Side-chain swaps in a minibinder against a HicB-like antitoxin domain

The starting design was a helical minibinder of 70 residues, modelled against a HicB-like antitoxin domain protein from Desulfovibrionaceae. All structures and outcomes described here were computed, and no affinity was measured.

Target sequence: MRYPLLVSKDAGSSYGGILPDFPGCYPMGETLDELLDNVQDAVETWMLGEDPEIFPQPSRLEDVQRLEEADGKVLLLVEVNPDFLDSTPQRINITVPRYALGLIDKAAKASGSTRSAYLVSSALERVQPRG

Starting binder: QLEFENNPANRGLSLEDFEEFVEELKEEEGLLPKTFGEALLEFLIKMGFPYTPSLKFAEAMYEIYKEIRQ

The two are predicted to dock like this:
């Protein structure tokens, strides 16, 4: 879905964004392209711990244009993909070495997880380091 | 994690500072916001950093918030 983005740049500084439909969501980038690339991450951050049902519908550009916060800023449309809200399971087939599968199943059982749940959570930990 | 320190969106932020912030608000008159998003925004305002941190950094902050909130 496409959402209004307000863009500004201070002299000698980064590009800052405001997403009016996501109050308190302020993506940034050292370039405009980086700012646009970071919009998705900023929206996903904004949704951390929130019910997917609160995900806002886009405002109209003409309404955003009238906001006081839009004054002196460039107004763009950006794509925001809500697919990260979707927990619908997808079936996949993978080939796993026998010895590795044995270790995986043992670890899953020890943690009270299914094979699938253990694989997903373990992979996501590497993709999204938690510190 | 050095990855966090090099991201411009995370400039001047630390997980330790966020942890102390959340602990202080929880102890202080029960002022800790009920949602992570509100707590994060209050922290960013306090630090003078209006920009949303990277998702990876924010997820680490979220885990801290959840642990302290219980």
């Amino acid at each position: 879905m496409r959402y209004p983005l307000l863009v500004s740049k201070d002299a000698g500084s980064s590009y800052g964004g405001i997403l009016p439909d996501f109050p308190g969501c302020y993506p940034m980038g050292e370039t405009l392209d980086e700012l646009l690339d970071n919009v998705q991450d900023a929206v996903e951050t904004w949704m951390l711990g929130e019910d997917p049902e609160i995900f806002p519908q886009p405002s109209r550009l003409e309404d955003v244009q009238r906001l006081e916060e839009a004054d002196g800023k460039v107004l763009l449309l950006v794509e925001v993909n809500p697919d990260f809200l979707d927990s619908t399971p997808q079936r996949i087939n993978i080939t796993v070495p026998r010895y590795a599968l044995g270790l995986i199943d043992k670890a899953a059982k020890a943690s009270g997880s299914t094979r699938s749940a253990y694989l997903v959570s373990s992979a996501l930990e590497r993709v999204q380091p938690r510190g | 994690q050095l990855e966090f320190e090099n991201n411009p969106a995370n400039r001047g932020l630390s997980l330790e500072d966020f942890e102390e912030f959340v602990e202080e608000l929880k102890e202080e008159e029960g002022l800790l916001p009920k949602t992570f998003g509100e707590a994060l925004l209050e922290f960013l305002i306090k630090m003078g950093f209006p920009y949303t941190p990277s998702l990876k950094f924010a997820e680490a902050m979220y885990e801290i918030y959840k642990e302290i909130r219980q």

The binder sat on the target mainly through its third and fourth helices and the loop between them. In that loop, Tyr51 lay against the target's Gly16, Tyr26 and Met28, while Thr52 hydrogen-bonded to the backbone of target Tyr26. From helix 4, Leu55, Ala58, Glu59 and Tyr62 covered the target stretch from Asp41 to Gly49. In helix 3, Phe36 met target Leu48 and Leu41 met target Gly24. Each step altered the best design so far, called the parent, and was judged against it.

The first step, G37R/A39V/L40R in helix 3, produced a large predicted gain. Where glycine had made no lasting contact, Arg37 hydrogen-bonded to the backbone of target Trp46 and lay against Trp46 and Glu50. Arg40 settled onto target Thr45, which leucine had only grazed. Position 39 stayed out of the interface, and binder Tyr51 let go of target Gly16 and Tyr26. Long, positively charged side chains plausibly suited this acidic surface, although the credit could not be divided among the swaps. This design became the parent.

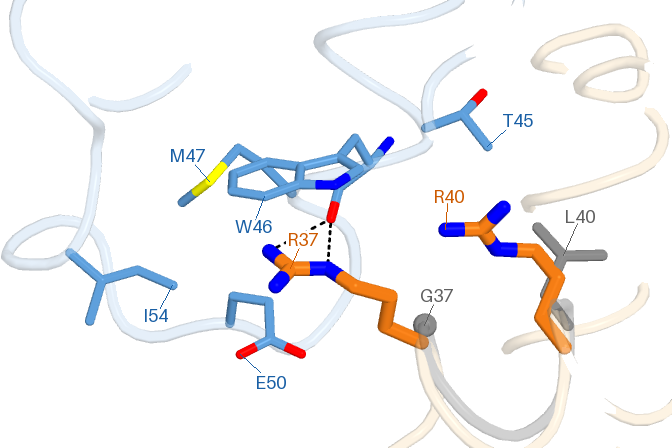
G37R and L40R near the target's Thr45, Trp46 and Glu50, with old side chains in gray, new ones in orange and target residues in blue. In every panel, a dashed line is a polar contact in that particular model; only those that persist from model to model count as bonds in the text.

R37K/A58Q/E59L led to a large predicted loss. The variant could not be placed reliably, so only the parent's contacts offered clues. Lysine kept the charge of binder Arg37 but lacked its flat, hydrogen-bonding guanidinium group. In helix 4, glutamine added bulk where alanine had met target Thr45, and leucine replaced the glutamate beside target Leu48. Any of these might have been responsible.

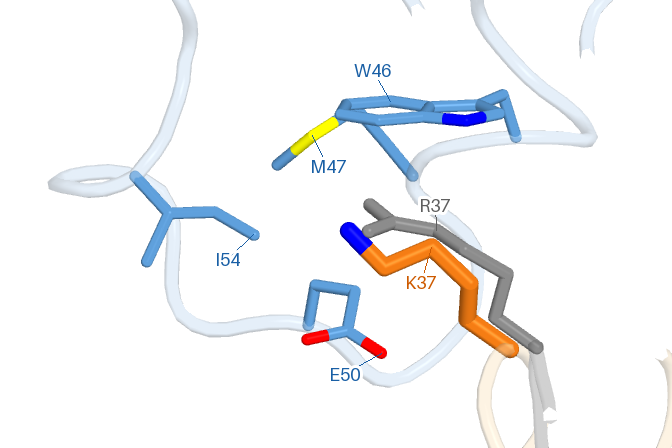
R37K beside the target's Trp46, Met47 and Glu50.

With L2D/R40Q/P50Q came a predicted loss. Binder Gln40 only skimmed target Thr45, where arginine had rested firmly. Position 2 remained clear of the target, and loop position 50 brushed target Tyr26 both before and after. The weaker contact at 40 was the likeliest cause, though removing a proline might also have loosened the loop.

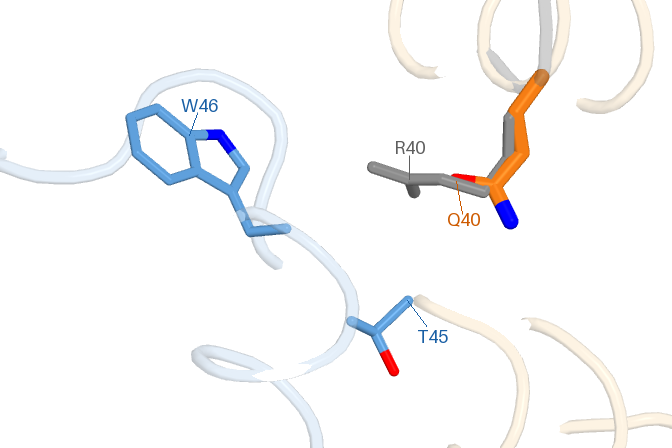
R40Q next to the target's Thr45 and Trp46.

The next step, R40V/P50I/Y62Q, was a large predicted loss. The binder's short Val40 no longer reached target Thr45, and Gln62 in helix 4 kept the tyrosine's contact with target Leu48 but not with Gly49. Ile50, like proline, scarcely met target Tyr26. Binder Leu55 traded its side-on contact with target Asp41 for backbone hydrogen bonds to Asp41 and Thr45, which apparently did not make up for the smaller side chains at 40 and 62.

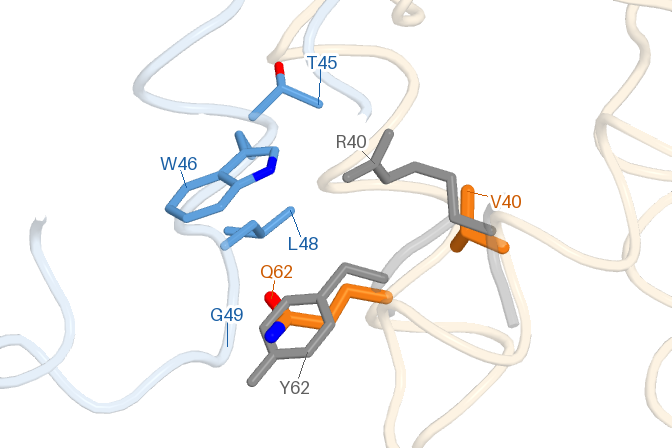
Y62Q and R40V with the target's Thr45, Trp46, Leu48 and Gly49.

For E3L/R37S/A58E, the predicted loss was large. No dependable binding arrangement emerged. Serine was probably too short to reproduce the hold of binder Arg37 on target Trp46 and Glu50. Glu58 would have brought both bulk and negative charge up to target Thr45, next to the acidic Glu44. Binder position 3, in helix 1, had been outside the interface.

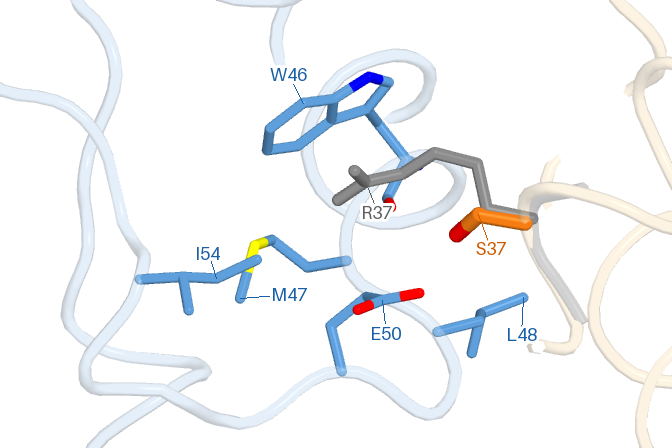
R37S, superimposed on the parent's pose, near the target's Trp46 and Glu50.

Y51F/T52Y, in the binder's central loop, resulted in a large predicted loss. The model could not settle on a position for this variant. In the parent, Tyr51 hydrogen-bonded to target Asp10, and phenylalanine lacked the hydroxyl for that job. Thr52 had fitted against target Ala42 and Thr45 while bonding to the backbone of Tyr26, so a large ring there may have pushed the two backbones apart.

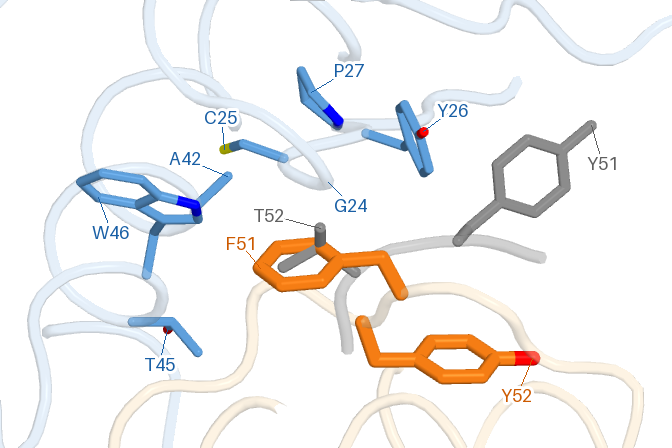
T52Y and Y51F with the target's Tyr26, Pro27, Ala42 and Thr45.

A predicted loss followed L2P/Y51K. Binder Lys51 still lay against target Met28, but the hydrogen bond to Asp10 disappeared, even though lysine offered an opposite charge. The rigid tyrosine ring may have positioned its donor better than a flexible chain could. Pro2 made no target contact, although it could have disturbed the start of helix 1.

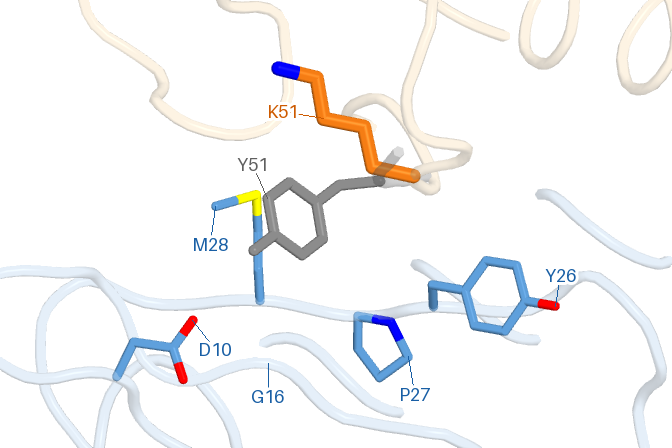
Y51K near the target's Asp10, Tyr26 and Met28.

R40Y/L55A brought a large predicted loss. The variant's placement was too uncertain for its contacts to be read. Binder Leu55 had spanned target Asp41, Glu44 and Thr45, and alanine would have left much of that helix face uncovered. Tyrosine at 40 also removed a charged, flexible neighbour of target Thr45, so the two effects could not be separated.

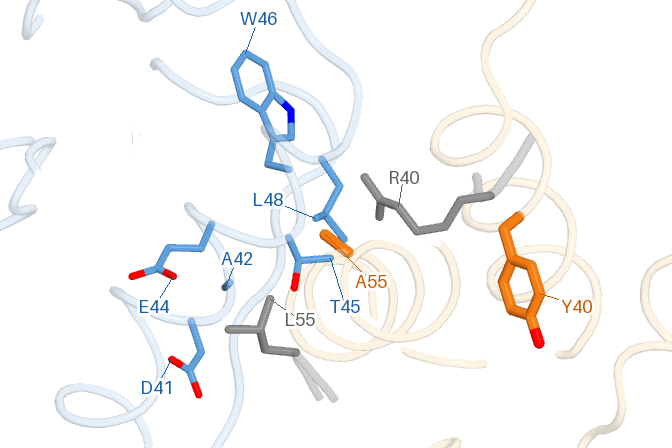
L55A and R40Y, superimposed on the parent's pose, with the target's Asp41, Glu44 and Thr45.

The swaps L31N/R37H/R40K amounted to a large predicted loss. Binder His37 still touched target Trp46 but gave up the backbone hydrogen bond and the contact with Glu50. Lys40 merely brushed target Thr45 and Trp46, and binder Leu55 slipped off target Asp41. Loop position 31 stayed away from the target. Lysine's poor contact suggested that arginine offered more at 40 than charge alone.

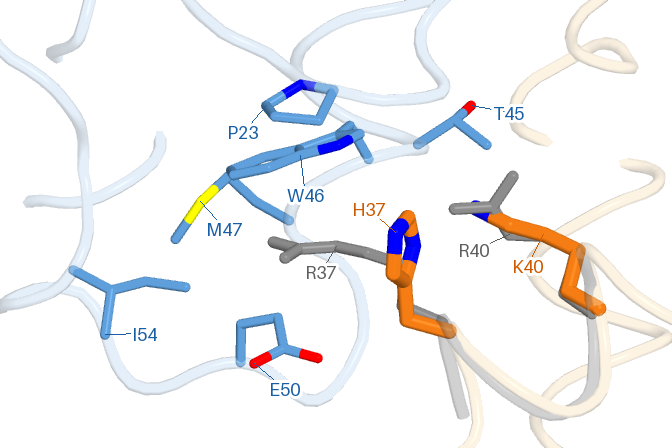
R37H and R40K beside the target's Thr45, Trp46 and Glu50.

E3L/R37H gave a predicted loss. Again histidine kept the contact with target Trp46 while losing the hydrogen bond and Glu50. Because binder position 3 touched the target in neither form, this step came closest to isolating the value of Arg37. The loss was milder than in the preceding step, consistent with an added cost there from R40K or L31N.

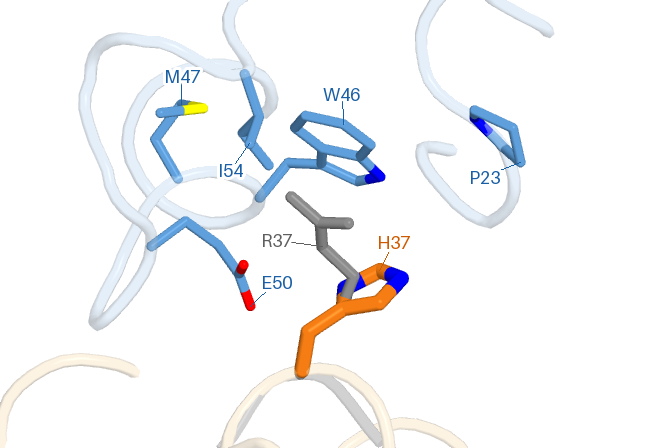
R37H with the target's Trp46, Met47 and Glu50.

The outcome of R40N/L55M/Y62H was a large predicted loss. No trustworthy complex was obtained. All three binder positions had been in contact: Arg40 with target Thr45, Leu55 with the helix carrying it, and Tyr62 with target Leu48 and Gly49. Asparagine and histidine shortened the reach, and methionine exchanged a branched side chain for a more flexible one, but no single cause could be identified.

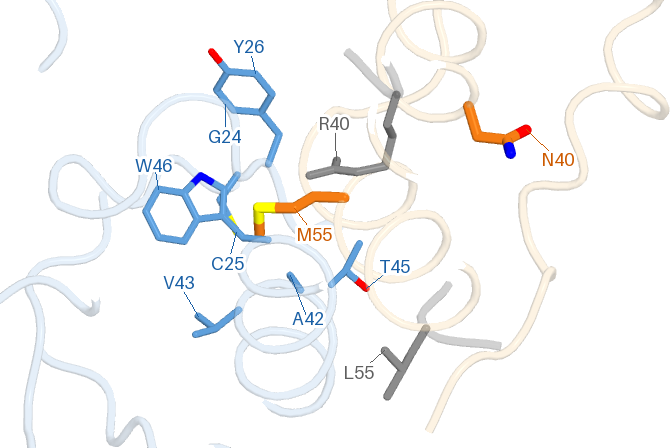
L55M and R40N, superimposed on the parent's pose, near the target's Ala42, Thr45 and Trp46.

I45E/E59K yielded a predicted gain. Binder Lys59 rested on target Leu48 just as glutamate had, and binder position 45, in helix 3, made no lasting contact either way. The contacts therefore did not explain the result. A positive charge at 59 may have been more compatible with the acidic target surface. Both swaps passed into the new parent.

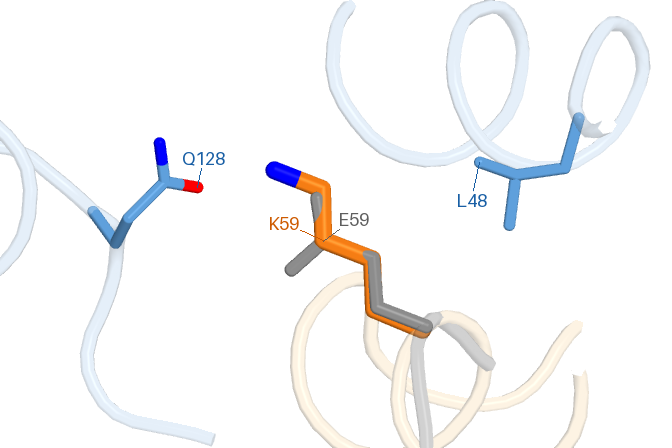
E59K near the target's Leu48 and Gln128.

From F36V/F49H/Q70A came a predicted gain. Binder Val36 retained only a faint contact with target Leu48, and binder Tyr62 lost its own. However, the neighbouring Thr35 now lay against target Glu50 and hydrogen-bonded to it, and binder Pro8 reached target Met28. Binder positions 49 and 70 remained out of contact. Removing the bulky ring at 36 may have let the adjoining loop approach more closely. All three swaps were carried forward.

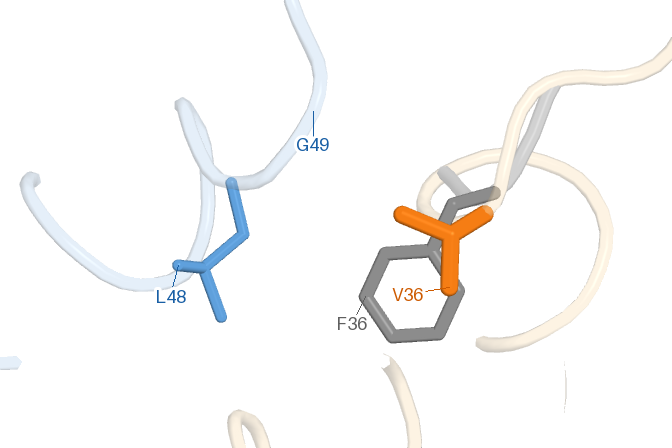
F36V beside the target's Leu48 and Gly49.

N7Y/A58W registered a predicted loss. Binder Tyr7 exchanged asparagine's hydrogen bond to the backbone of target Gly131 for one to Asp41, and also touched Asn38 and Pro129. Trp58 extended from target Thr45 to Leu48. Despite these and other new contacts, binder Thr35 came away from target Glu50 and binder Ala9 from target Met28. The larger rings seemed to have shifted the binder rather than improved its fit.

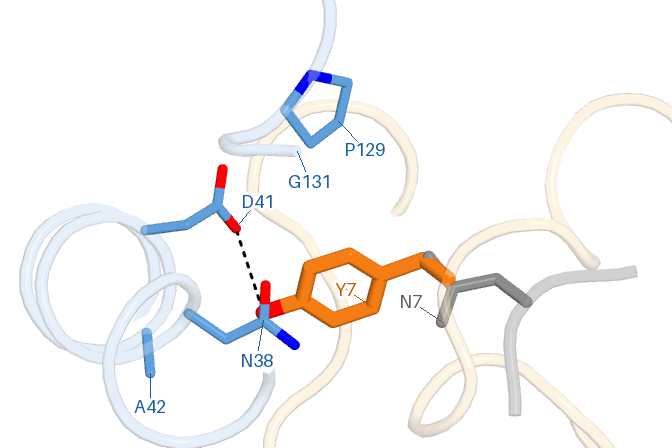
N7Y among the target's Asn38, Asp41, Pro129 and Gly131.

With R37W/Y51W/K56I, the predicted loss was large. The variant had no well-defined place on the target. In this parent, Arg37 formed a salt bridge with target Glu50 as well as its bond to Trp46, and tryptophan could not supply the charge. Tryptophan at 51 removed the hydroxyl suited to target Asp10. Binder Lys56, in helix 4, had held no lasting contact.

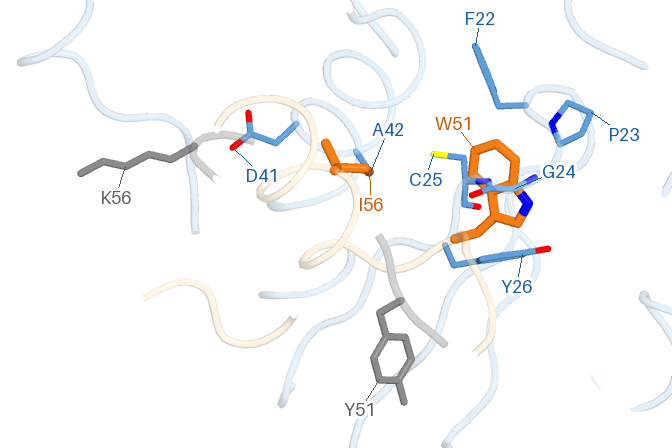
Y51W and K56I, superimposed on the parent's pose, near the target's Gly24, Tyr26 and Asp41.

V36F/S54R/A58V caused a large predicted loss. Binder Phe36 regained target Leu48, and Val58 touched both Thr45 and Leu48. In the loop, Arg54 formed a salt bridge with target Asp41 and a hydrogen bond to Asn38, where serine had only grazed Thr45 and Gly131. Meanwhile binder Arg40 lost a hydrogen bond to the backbone of target Thr45, Thr35 drew back from target Glu50, and Leu55 met target Asp41 through a backbone hydrogen bond instead of resting against it. The added bulk probably displaced more useful contacts than it created.

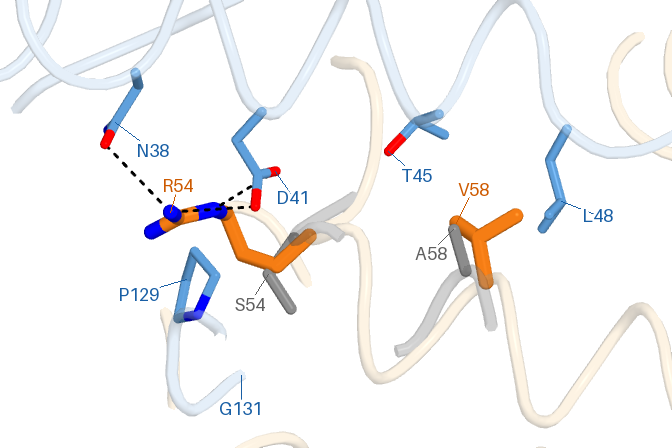
S54R and A58V with the target's Asn38, Asp41, Thr45 and Leu48.

The best design overall combined G37R/A39V/L40R, I45E/E59K and F36V/F49H/Q70A. It represented a large predicted gain over the start, and its interface was modelled with confidence.

Final binder: QLEFENNPANRGLSLEDFEEFVEELKEEEGLLPKTVREVRLEFLEKMGHPYTPSLKFAKAMYEIYKEIRA

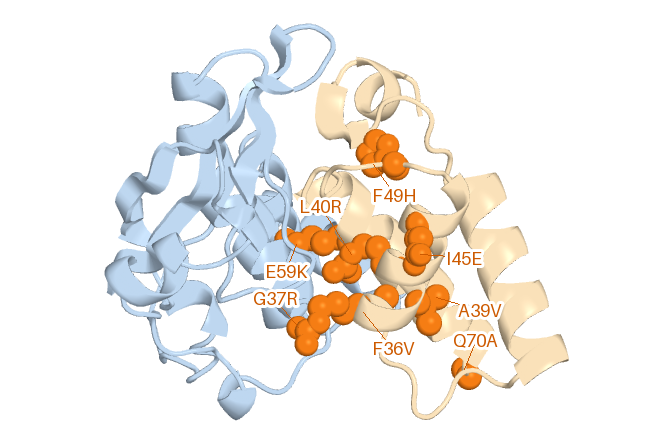
The whole final complex, with the target in pale blue, the binder in pale orange and side chains that differ from the start as orange spheres.

The predictions favored a binder that gripped the target's Thr45, Trp46 and Glu50 with arginines at 37 and 40, supported by Thr35. They also favored Tyr51 for its ring against target Met28 and its hydroxyl toward Asp10, a compact Thr52 bonded to the backbone of target Tyr26, and hydrophobic Leu55 across the target helix. A small Ala58, a long, positive Lys59 and an aromatic Tyr62 completed that face, with valine preferred to phenylalanine at 36. At the edge, binder Asn7, Pro8, Ala9 and Arg11 engaged target Gly131, Met28 and Glu30.

Most of these preferences rested on combined swaps, with Arg37 and Tyr51 the most nearly isolated. The changes to avoid, as predicted, were replacing either arginine, even with lysine, disturbing the pair at 51 and 52, shrinking 55 or 62, and adding bulk at 58. New contacts offered no predicted benefit when they came at the expense of those around target Thr45 and Glu50.